# Side-chain swaps in a nanobody against a bacterial KilA-N domain-containing protein

The target was a bacterial KilA-N domain-containing protein: MAKITVQKTDVTILKINDTDYISLTDIAKYKTTDANAVIANWLRNRMTIEYLGLWEILYNPHFKPLEFEGFKKEAGLNAFTLSPQKWIETTCAIGIISKSGRYGGTFAHKDIAFKFASWISVEFELYIVKERIDSSN

The starting nanobody, numbered sequentially like the target, was: EVQLVESGGGLVQAGGSLRLSCAASGSIGSILRMGWYRQAPGKQRVVVASIVRDDEIAYSNSVKGRFTISRDNAKNTVYLQMNSLKPEDTAVYYCWLFLEDMELYWGQGTQVTVSS

Structure prediction before any mutation:
Amino acid sequence: MAKITVQKTDVTILKINDTDYISLTDIAKYKTTDANAVIANWLRNRMTIEYLGLWEILYNPHFKPLEFEGFKKEAGLNAFTLSPQKWIETTCAIGIISKSGRYGGTFAHKDIAFKFASWISVEFELYIVKERIDSSN
Amino acid sequence: EVQLVESGGGLVQAGGSLRLSCAASGSIGSILRMGWYRQAPGKQRVVVASIVRDDEIAYSNSVKGRFTISRDNAKNTVYLQMNSLKPEDTAVYYCWLFLEDMELYWGQGTQVTVSS
């Protein structure tokens, strides 16, 4: 487990099977102390759901496209909410993971974390690109 | 415009084999990902097998070692070879494709019935 610092925010990086996962919880703390609320708002967005699902379709043979289509139809509706746990459990997604405990939170594959960061701020997005966090390829 | 047609289903005795085909027609472009779901009577539709990119393949635990998914890009067709069939494999089998237009397409389903 490693950390990077972006604009005075420490961001945790996990390596799982040679893949970097970046803490969305830590990125959200750049904007607010209520990281779960920010992540939940991001997940309500139809374009977010589409990006998550397309990434999984391209990279995850265990991903369930039928269940993804169900969420895609609901995304953006007034009553729609989606937690990271429900997304993962329903679709078998691997692009987002949840860890419990004091140092836990929501983590995402670097591609997905990039999309979350750009939704938070342009400055954060540019920093992640420049810091070569995606150079492990 | 894009249509998927499954074929190759039918009635077979336990221990037997079937080969399902799913042919795509229309202006389909490149196929990015493909797979099969099945729906047993009274149950939800569940994953059977899928192919990601050239050779990343996943099978459900219940079919691993017995079923083989493959594709023929020249014919825009995906196959499911089903060996050592069991009565619990009885279901409607649906193919799906994900194409260059970033859309999912579903077949109409083909019935497979495995008798004891």

All structures and effects on binding described here were inferred by computation, and none was observed experimentally.

## The CDR loops against target residues 54–69

The first mutant carried the binder swaps L32→W/V52→T/R53→M/L104→S and ranked far lower than the starting design. In that design, binder L32 lay against target L58, which binder R53 only grazed, and binder V52 met target P61. Binder L104 covered target I57, P65, F68 and E69. A small, polar serine would cover this largely nonpolar patch poorly, but the mutant could not be placed reliably on the target, and no single swap could be blamed. The starting design remained the parent, the best design so far.

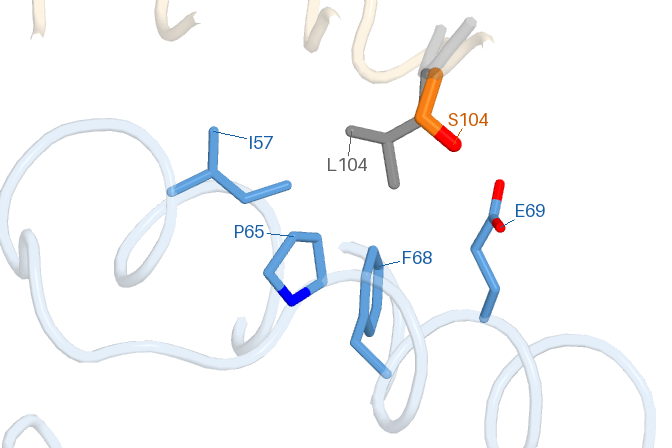
Binder L104→S overlaid on the parent's pose near target I57, P65, F68 and E69, with the old side chain gray, the new one orange and target residues blue. These views use one predicted model apiece and draw its polar contacts as dashes; the description keeps to bonds found in a majority of the models.

The pair V52→I/F98→Y was predicted to boost binding. In CDR2, valine had touched only target P61, whereas isoleucine, one carbon larger, also reached Y59 and N60. In CDR3, phenylalanine had rested on target L54 and I57. Tyrosine lay on I57 and P65 and formed a hydrogen bond to target E69, something a phenylalanine ring has no hydroxyl to do. Either swap could have supplied the gain, and both passed into the new parent.

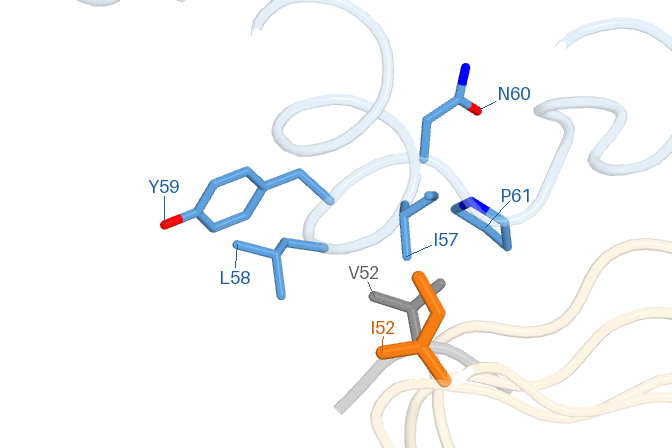
Binder V52→I beside target Y59, N60 and P61.

With M102→L alone, predicted binding was essentially unchanged. Methionine and leucine both leaned on target L54, suggesting that either medium-sized hydrophobic side chain could serve there. The parent kept M102.

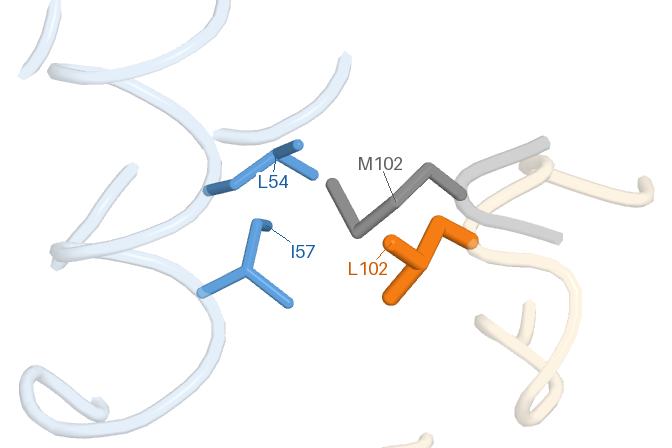
Binder M102→L near target L54 and I57.

The mutant E56→D/Y98→R was a far poorer predicted binder and was discarded. Binder E56 had only brushed target P61, while Y98 had contacted target I57, P65 and E69. Although arginine might in principle pair with E69, it lacks an aromatic ring to lay against the nonpolar residues. That made position 98 the likelier cause, but there was no dependable model of the complex in which to check.

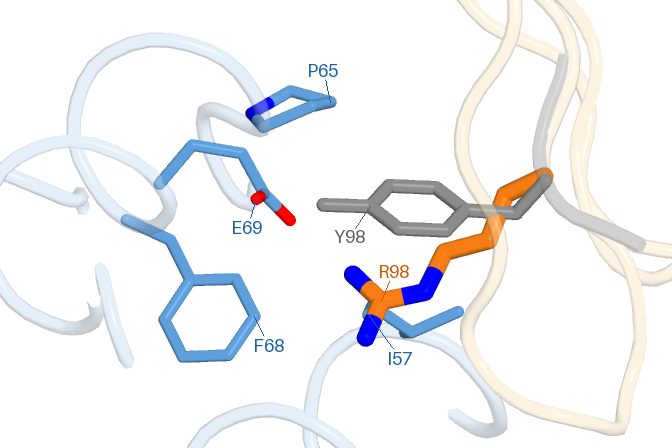
Binder Y98→R superimposed on the parent's pose, with target I57, P65, F68 and E69.

## Around the target's P61 loop

The single swap E56→R ranked about level with the parent. Where glutamate had hardly reached target P61, arginine packed against it and hydrogen-bonded to the backbone of target Y59. Elsewhere, the backbone of binder M102 gained a hydrogen bond to target K72, but binder I52 lost contact with target N60, and binder E103 came near the similarly charged target E69. These changes may have cancelled out, and the swap was not adopted.

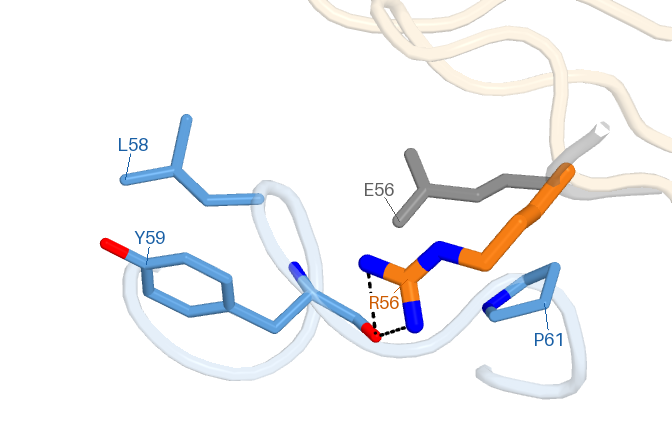
Binder E56→R alongside target L58, Y59 and P61.

Combining L32→F/R33→T/I52→V/I57→F in the binder was predicted to diminish binding. Binder R33 had packed against target I57 and P61 and hydrogen-bonded to the backbone of target E56, I57, N60, P61 and F63. The shorter threonine retained only the bond to I57. Binder V52 touched target L58, Y59 and P61, giving up N60. The two phenylalanines changed little, with position 32 still on target L58 and position 57 still skimming target P61. Reduced packing at position 33 may have contributed, but its effect was not isolated. The parent was retained.

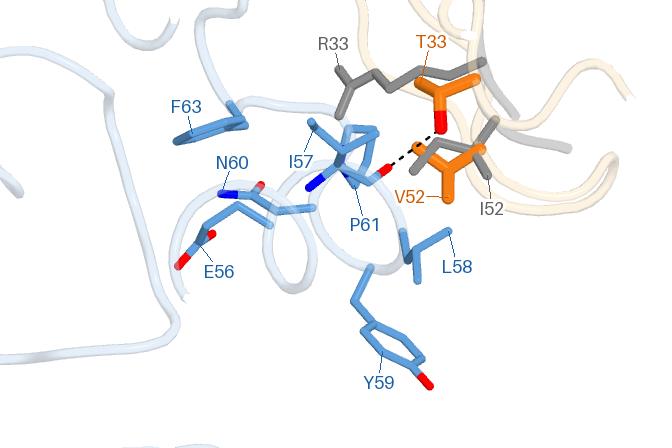
Binder I52→V and R33→T facing target residues E56 to P61 and F63.

## Position 98 and the target's helices

The binder mutant L32→F/S50→D/I57→M/Y98→I was expected to be a much weaker binder. It yielded no trustworthy bound arrangement, leaving only the parent's contacts as a guide. Binder S50 had hydrogen-bonded to the backbone of target P61, and a charged aspartate cannot donate such a bond. Isoleucine at 98 likewise could not replace tyrosine's bond to target E69. Binder positions 32 and 57 had no such bonds to lose. None of these swaps was kept.

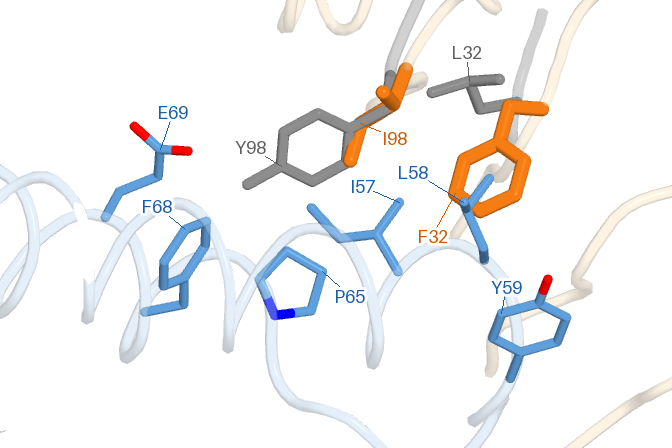
Binder Y98→I and L32→F placed on the parent's pose near target I57, L58, P65 and E69.

Y98→I/M102→R ranked far below the parent and was also dropped. It removed the ring that had met target I57 and P65, and put a charge where methionine had touched the hydrophobic target L54. Both were plausible costs, although the mutant's position on the target was too uncertain to reveal new contacts.

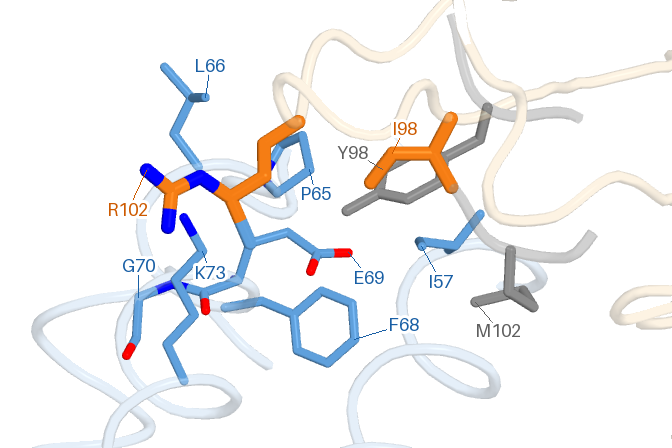
Binder Y98→I and M102→R with target I57, P65, F68, E69 and their neighbors.

## The CDR2 and CDR3 edges of the interface

The combination D55→G/E56→R/A58→G/M102→L gave a better predicted binder. Binder position 55 had no stable target contact before or after. R56 again lay against target P61 and bonded to the backbone of target Y59, while L102 preserved the contact with target L54. Binder G58 only grazed target P61 and H62, where alanine had packed. Binder I52 also lost target N60, and Y98 lost target P65.

These contacts did not readily explain the gain. Since the swaps at 56 and 102 had each been neutral alone, the glycines may have helped CDR2 adjust, or the swaps may have acted together. All four entered the new parent.

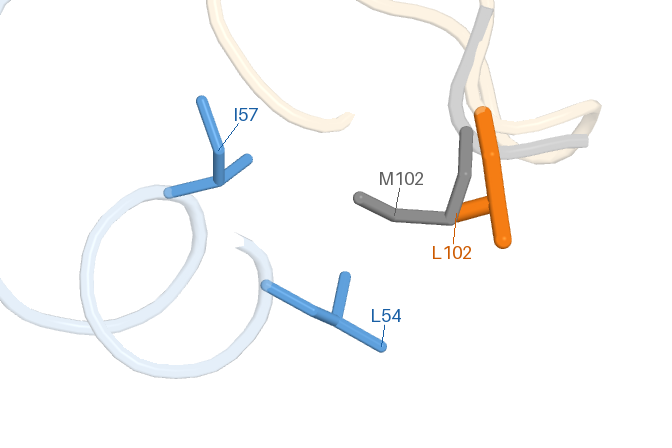
Binder M102→L next to target L54 and I57.

The binder swaps R33→Q/G58→P/Y59→M/Y98→I were predicted to diminish binding sharply. In the parent, R33 had bonded along the target backbone and Y98 had engaged target I57 and E69, while binder G58 and Y59 sat lightly by target H62. Two well-connected side chains thus changed just as proline restricted the CDR2 backbone. No credible complex emerged to distinguish these effects, and the parent stood.

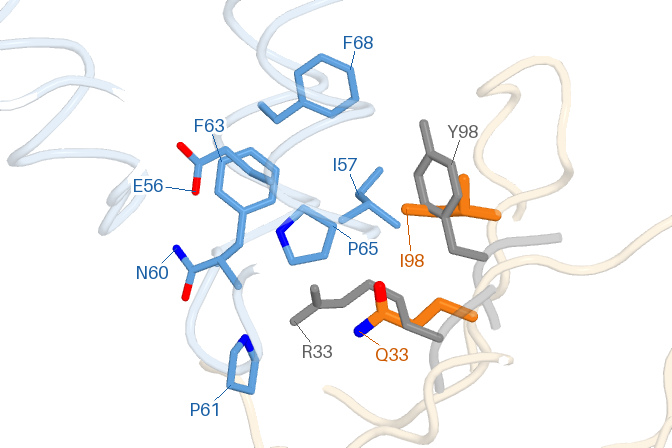
Binder R33→Q and Y98→I among target I57, N60, P61, F63, P65 and F68.

S50→L/Y98→N made a far poorer predicted binder. Binder S50 by now touched target P61 only lightly, and leucine may have been too bulky there. Asparagine was probably too short to span target I57 and E69 as tyrosine had. Without a reliable bound model, both ideas remained conjecture. Neither swap was retained.

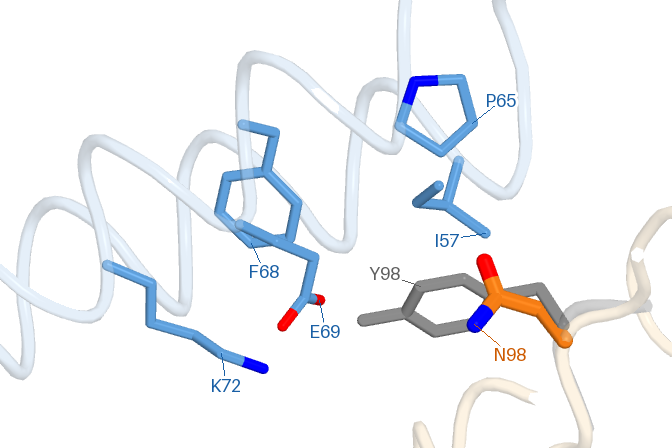
Binder Y98→N overlaid on the parent's pose beside target I57, F68, E69 and K72.

Swapping E103→N made little difference to the ranking. Neither side chain held a steady contact with the target, so the charge at this binder position appeared to matter little. The parent kept E103.

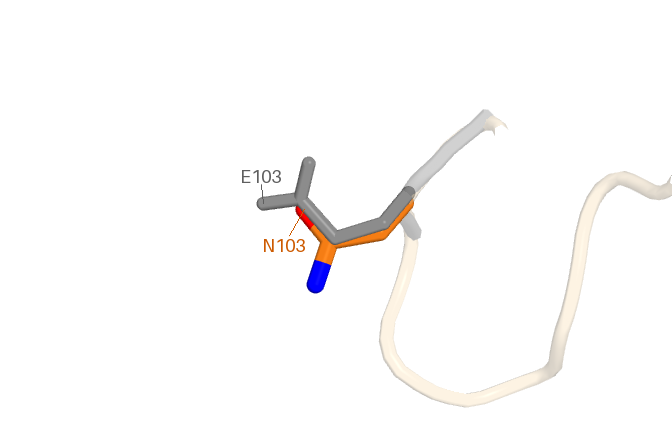
Binder E103→N, with no target residue near enough to be drawn.

## The surface around target I57

The mutant G58→T/Y98→L was expected to be a much weaker binder than the parent and was set aside. Threonine added a branched side chain where glycine had skimmed target P61 and H62, and leucine removed the hydroxyl available to target E69. How this mutant would sit on the target remained unresolved.

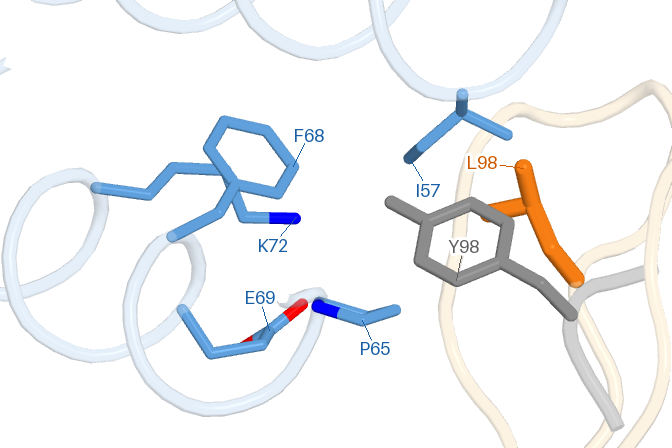
Binder Y98→L in the double mutant, with target I57, P65, F68, E69 and K72.

On its own, Y98→L ranked lower than the parent. Leucine still packed against target I57 but lost the hydrogen bond to E69, suggesting that hydrophobic contact alone did not replace tyrosine's ring and hydroxyl. The decline was smaller than in the preceding mutant, implying that G58→T had added a cost of its own there. Y98 stayed.

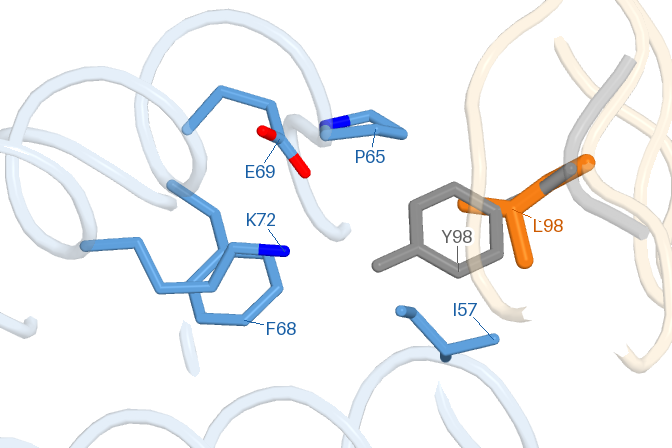
Binder Y98→L as a single swap, with target I57, P65, F68, E69 and K72.

The CDR1 swap R33→M was predicted to boost binding. Arginine had hydrogen-bonded to the backbone of target I57, N60, P61 and F63. Methionine gave up those bonds, kept the packing against I57 and P61, and extended it to target F63 and P65. Binder Y98 also gained contact with target F68. Burying a charge costs favorable interactions with water, which hydrogen bonds do not always repay, so a flexible nonpolar chain may have suited this site better. This mutant became the parent.

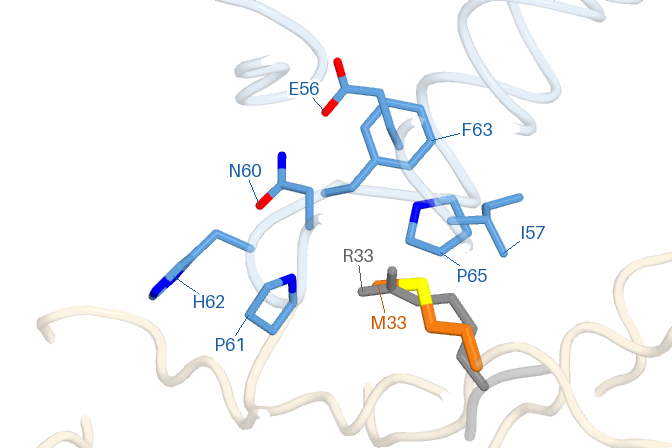
Binder R33→M amid target I57, P61, F63 and P65.

I52→Q/R53→Y was a poorer predicted binder. Isoleucine had rested on target Y59 and P61, whereas glutamine met N60 and P61 and bonded to the backbone of target I57. Tyrosine packed against target L58, which arginine had scarcely touched, and binder R56 gained contacts with target L58 and Y59. However, binder M33 lost target P65, and Y98 lost a hydrogen bond that it made to target K72 in the parent. These losses may have outweighed the additions in CDR2, and the pair was not carried forward.

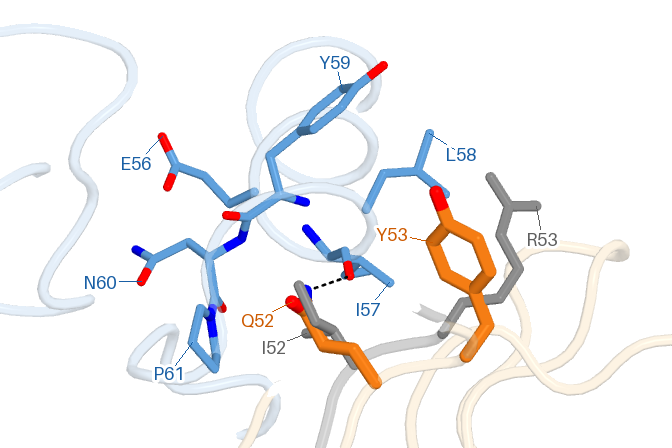
Binder I52→Q and R53→Y along target residues E56 to P61.

With L32→I/S50→K/I57→L/G58→K, the binder ranked far lower. Binder L32 had lain against target I57 and L58, while binder positions 50, 57 and 58 had made only glancing contacts around target P61. Two long, charged lysines replacing very small residues may have crowded that loop, though no convincing bound structure was available to show it. The parent was unchanged.

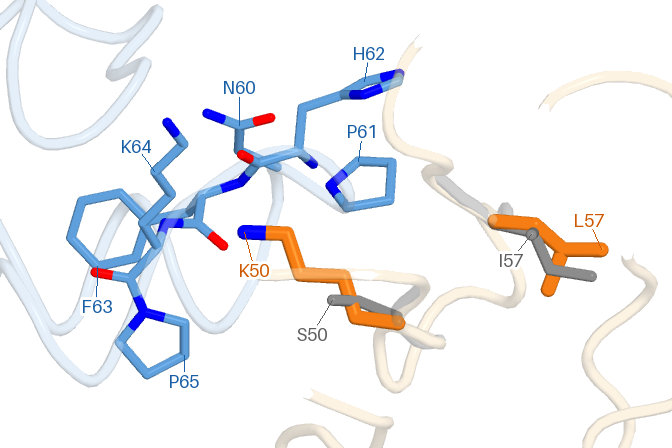
Binder S50→K and I57→L superimposed on the parent's pose near target residues N60 to P65.

The mutant M33→A/D54→A/L102→R/E103→K was expected to bind about as well as the parent. Alanine at 33 gave up methionine's broad packing and merely brushed target I57. Binder position 102 exchanged its contact with target L54 for a hydrogen bond from its own backbone to target K72, and binder positions 54 and 103 still had no steady partners. Binder R56 lost its packing against target P61, and Y98 lost its bonds to target E69 and K72. The contacts did not explain why so many losses were tolerated. The parent was kept.

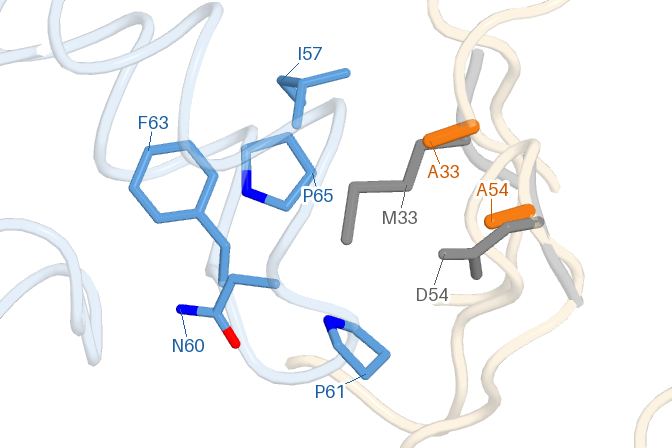
Binder M33→A and D54→A with target I57, N60, P61, F63 and P65.

## The interface as a whole

The best design carried R33→M/V52→I/D55→G/E56→R/A58→G/F98→Y/M102→L. It ranked far higher than the starting nanobody, and its interface was predicted with confidence.

Its sequence was: EVQLVESGGGLVQAGGSLRLSCAASGSIGSILMMGWYRQAPGKQRVVVASIIRDGRIGYSNSVKGRFTISRDNAKNTVYLQMNSLKPEDTAVYYCWLYLEDLELYWGQGTQVTVSS

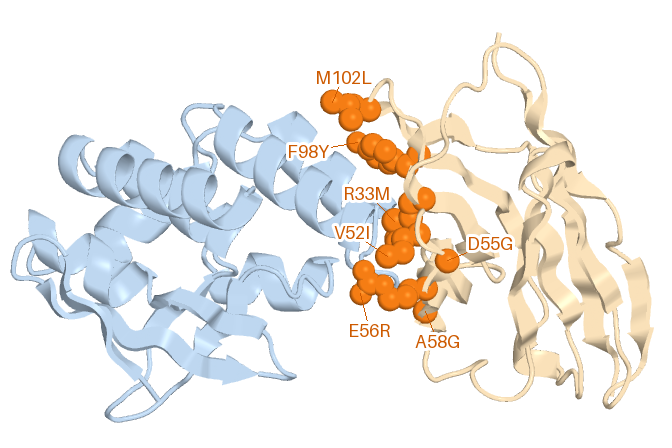
The whole final complex, with the target pale blue, the binder pale orange and side chains that differ from the start as orange spheres.

The predictions favored nonpolar coverage of target I57, P61, F63 and P65. Methionine at binder position 33 provided it and outranked arginine despite giving up hydrogen bonds, although alanine was tolerated in one combination. At position 98 they favored tyrosine, which lay on target I57 and F68 and bonded to E69 and K72. Every mutant that replaced this tyrosine ranked lower, but one that kept it without those bonds held level, so the ring itself may matter.

Around this center, the favored design placed hydrophobic binder residues L32, I52, L102 and L104 against target L58, Y59, L54 and P65, respectively. R56 reached target P61 from a CDR2 with glycines at 55 and 58, swaps that were favored only as part of a group. The binder's Y37, R45, V47, W96 and W106 covered target K64 to E67 but were never varied.

The predictions argued most directly against replacing Y98. More tentatively, because the evidence came from combined swaps, they disfavored bulky or charged residues at binder position 50, threonine, proline or lysine at 58, and polar residues at 52 or 104.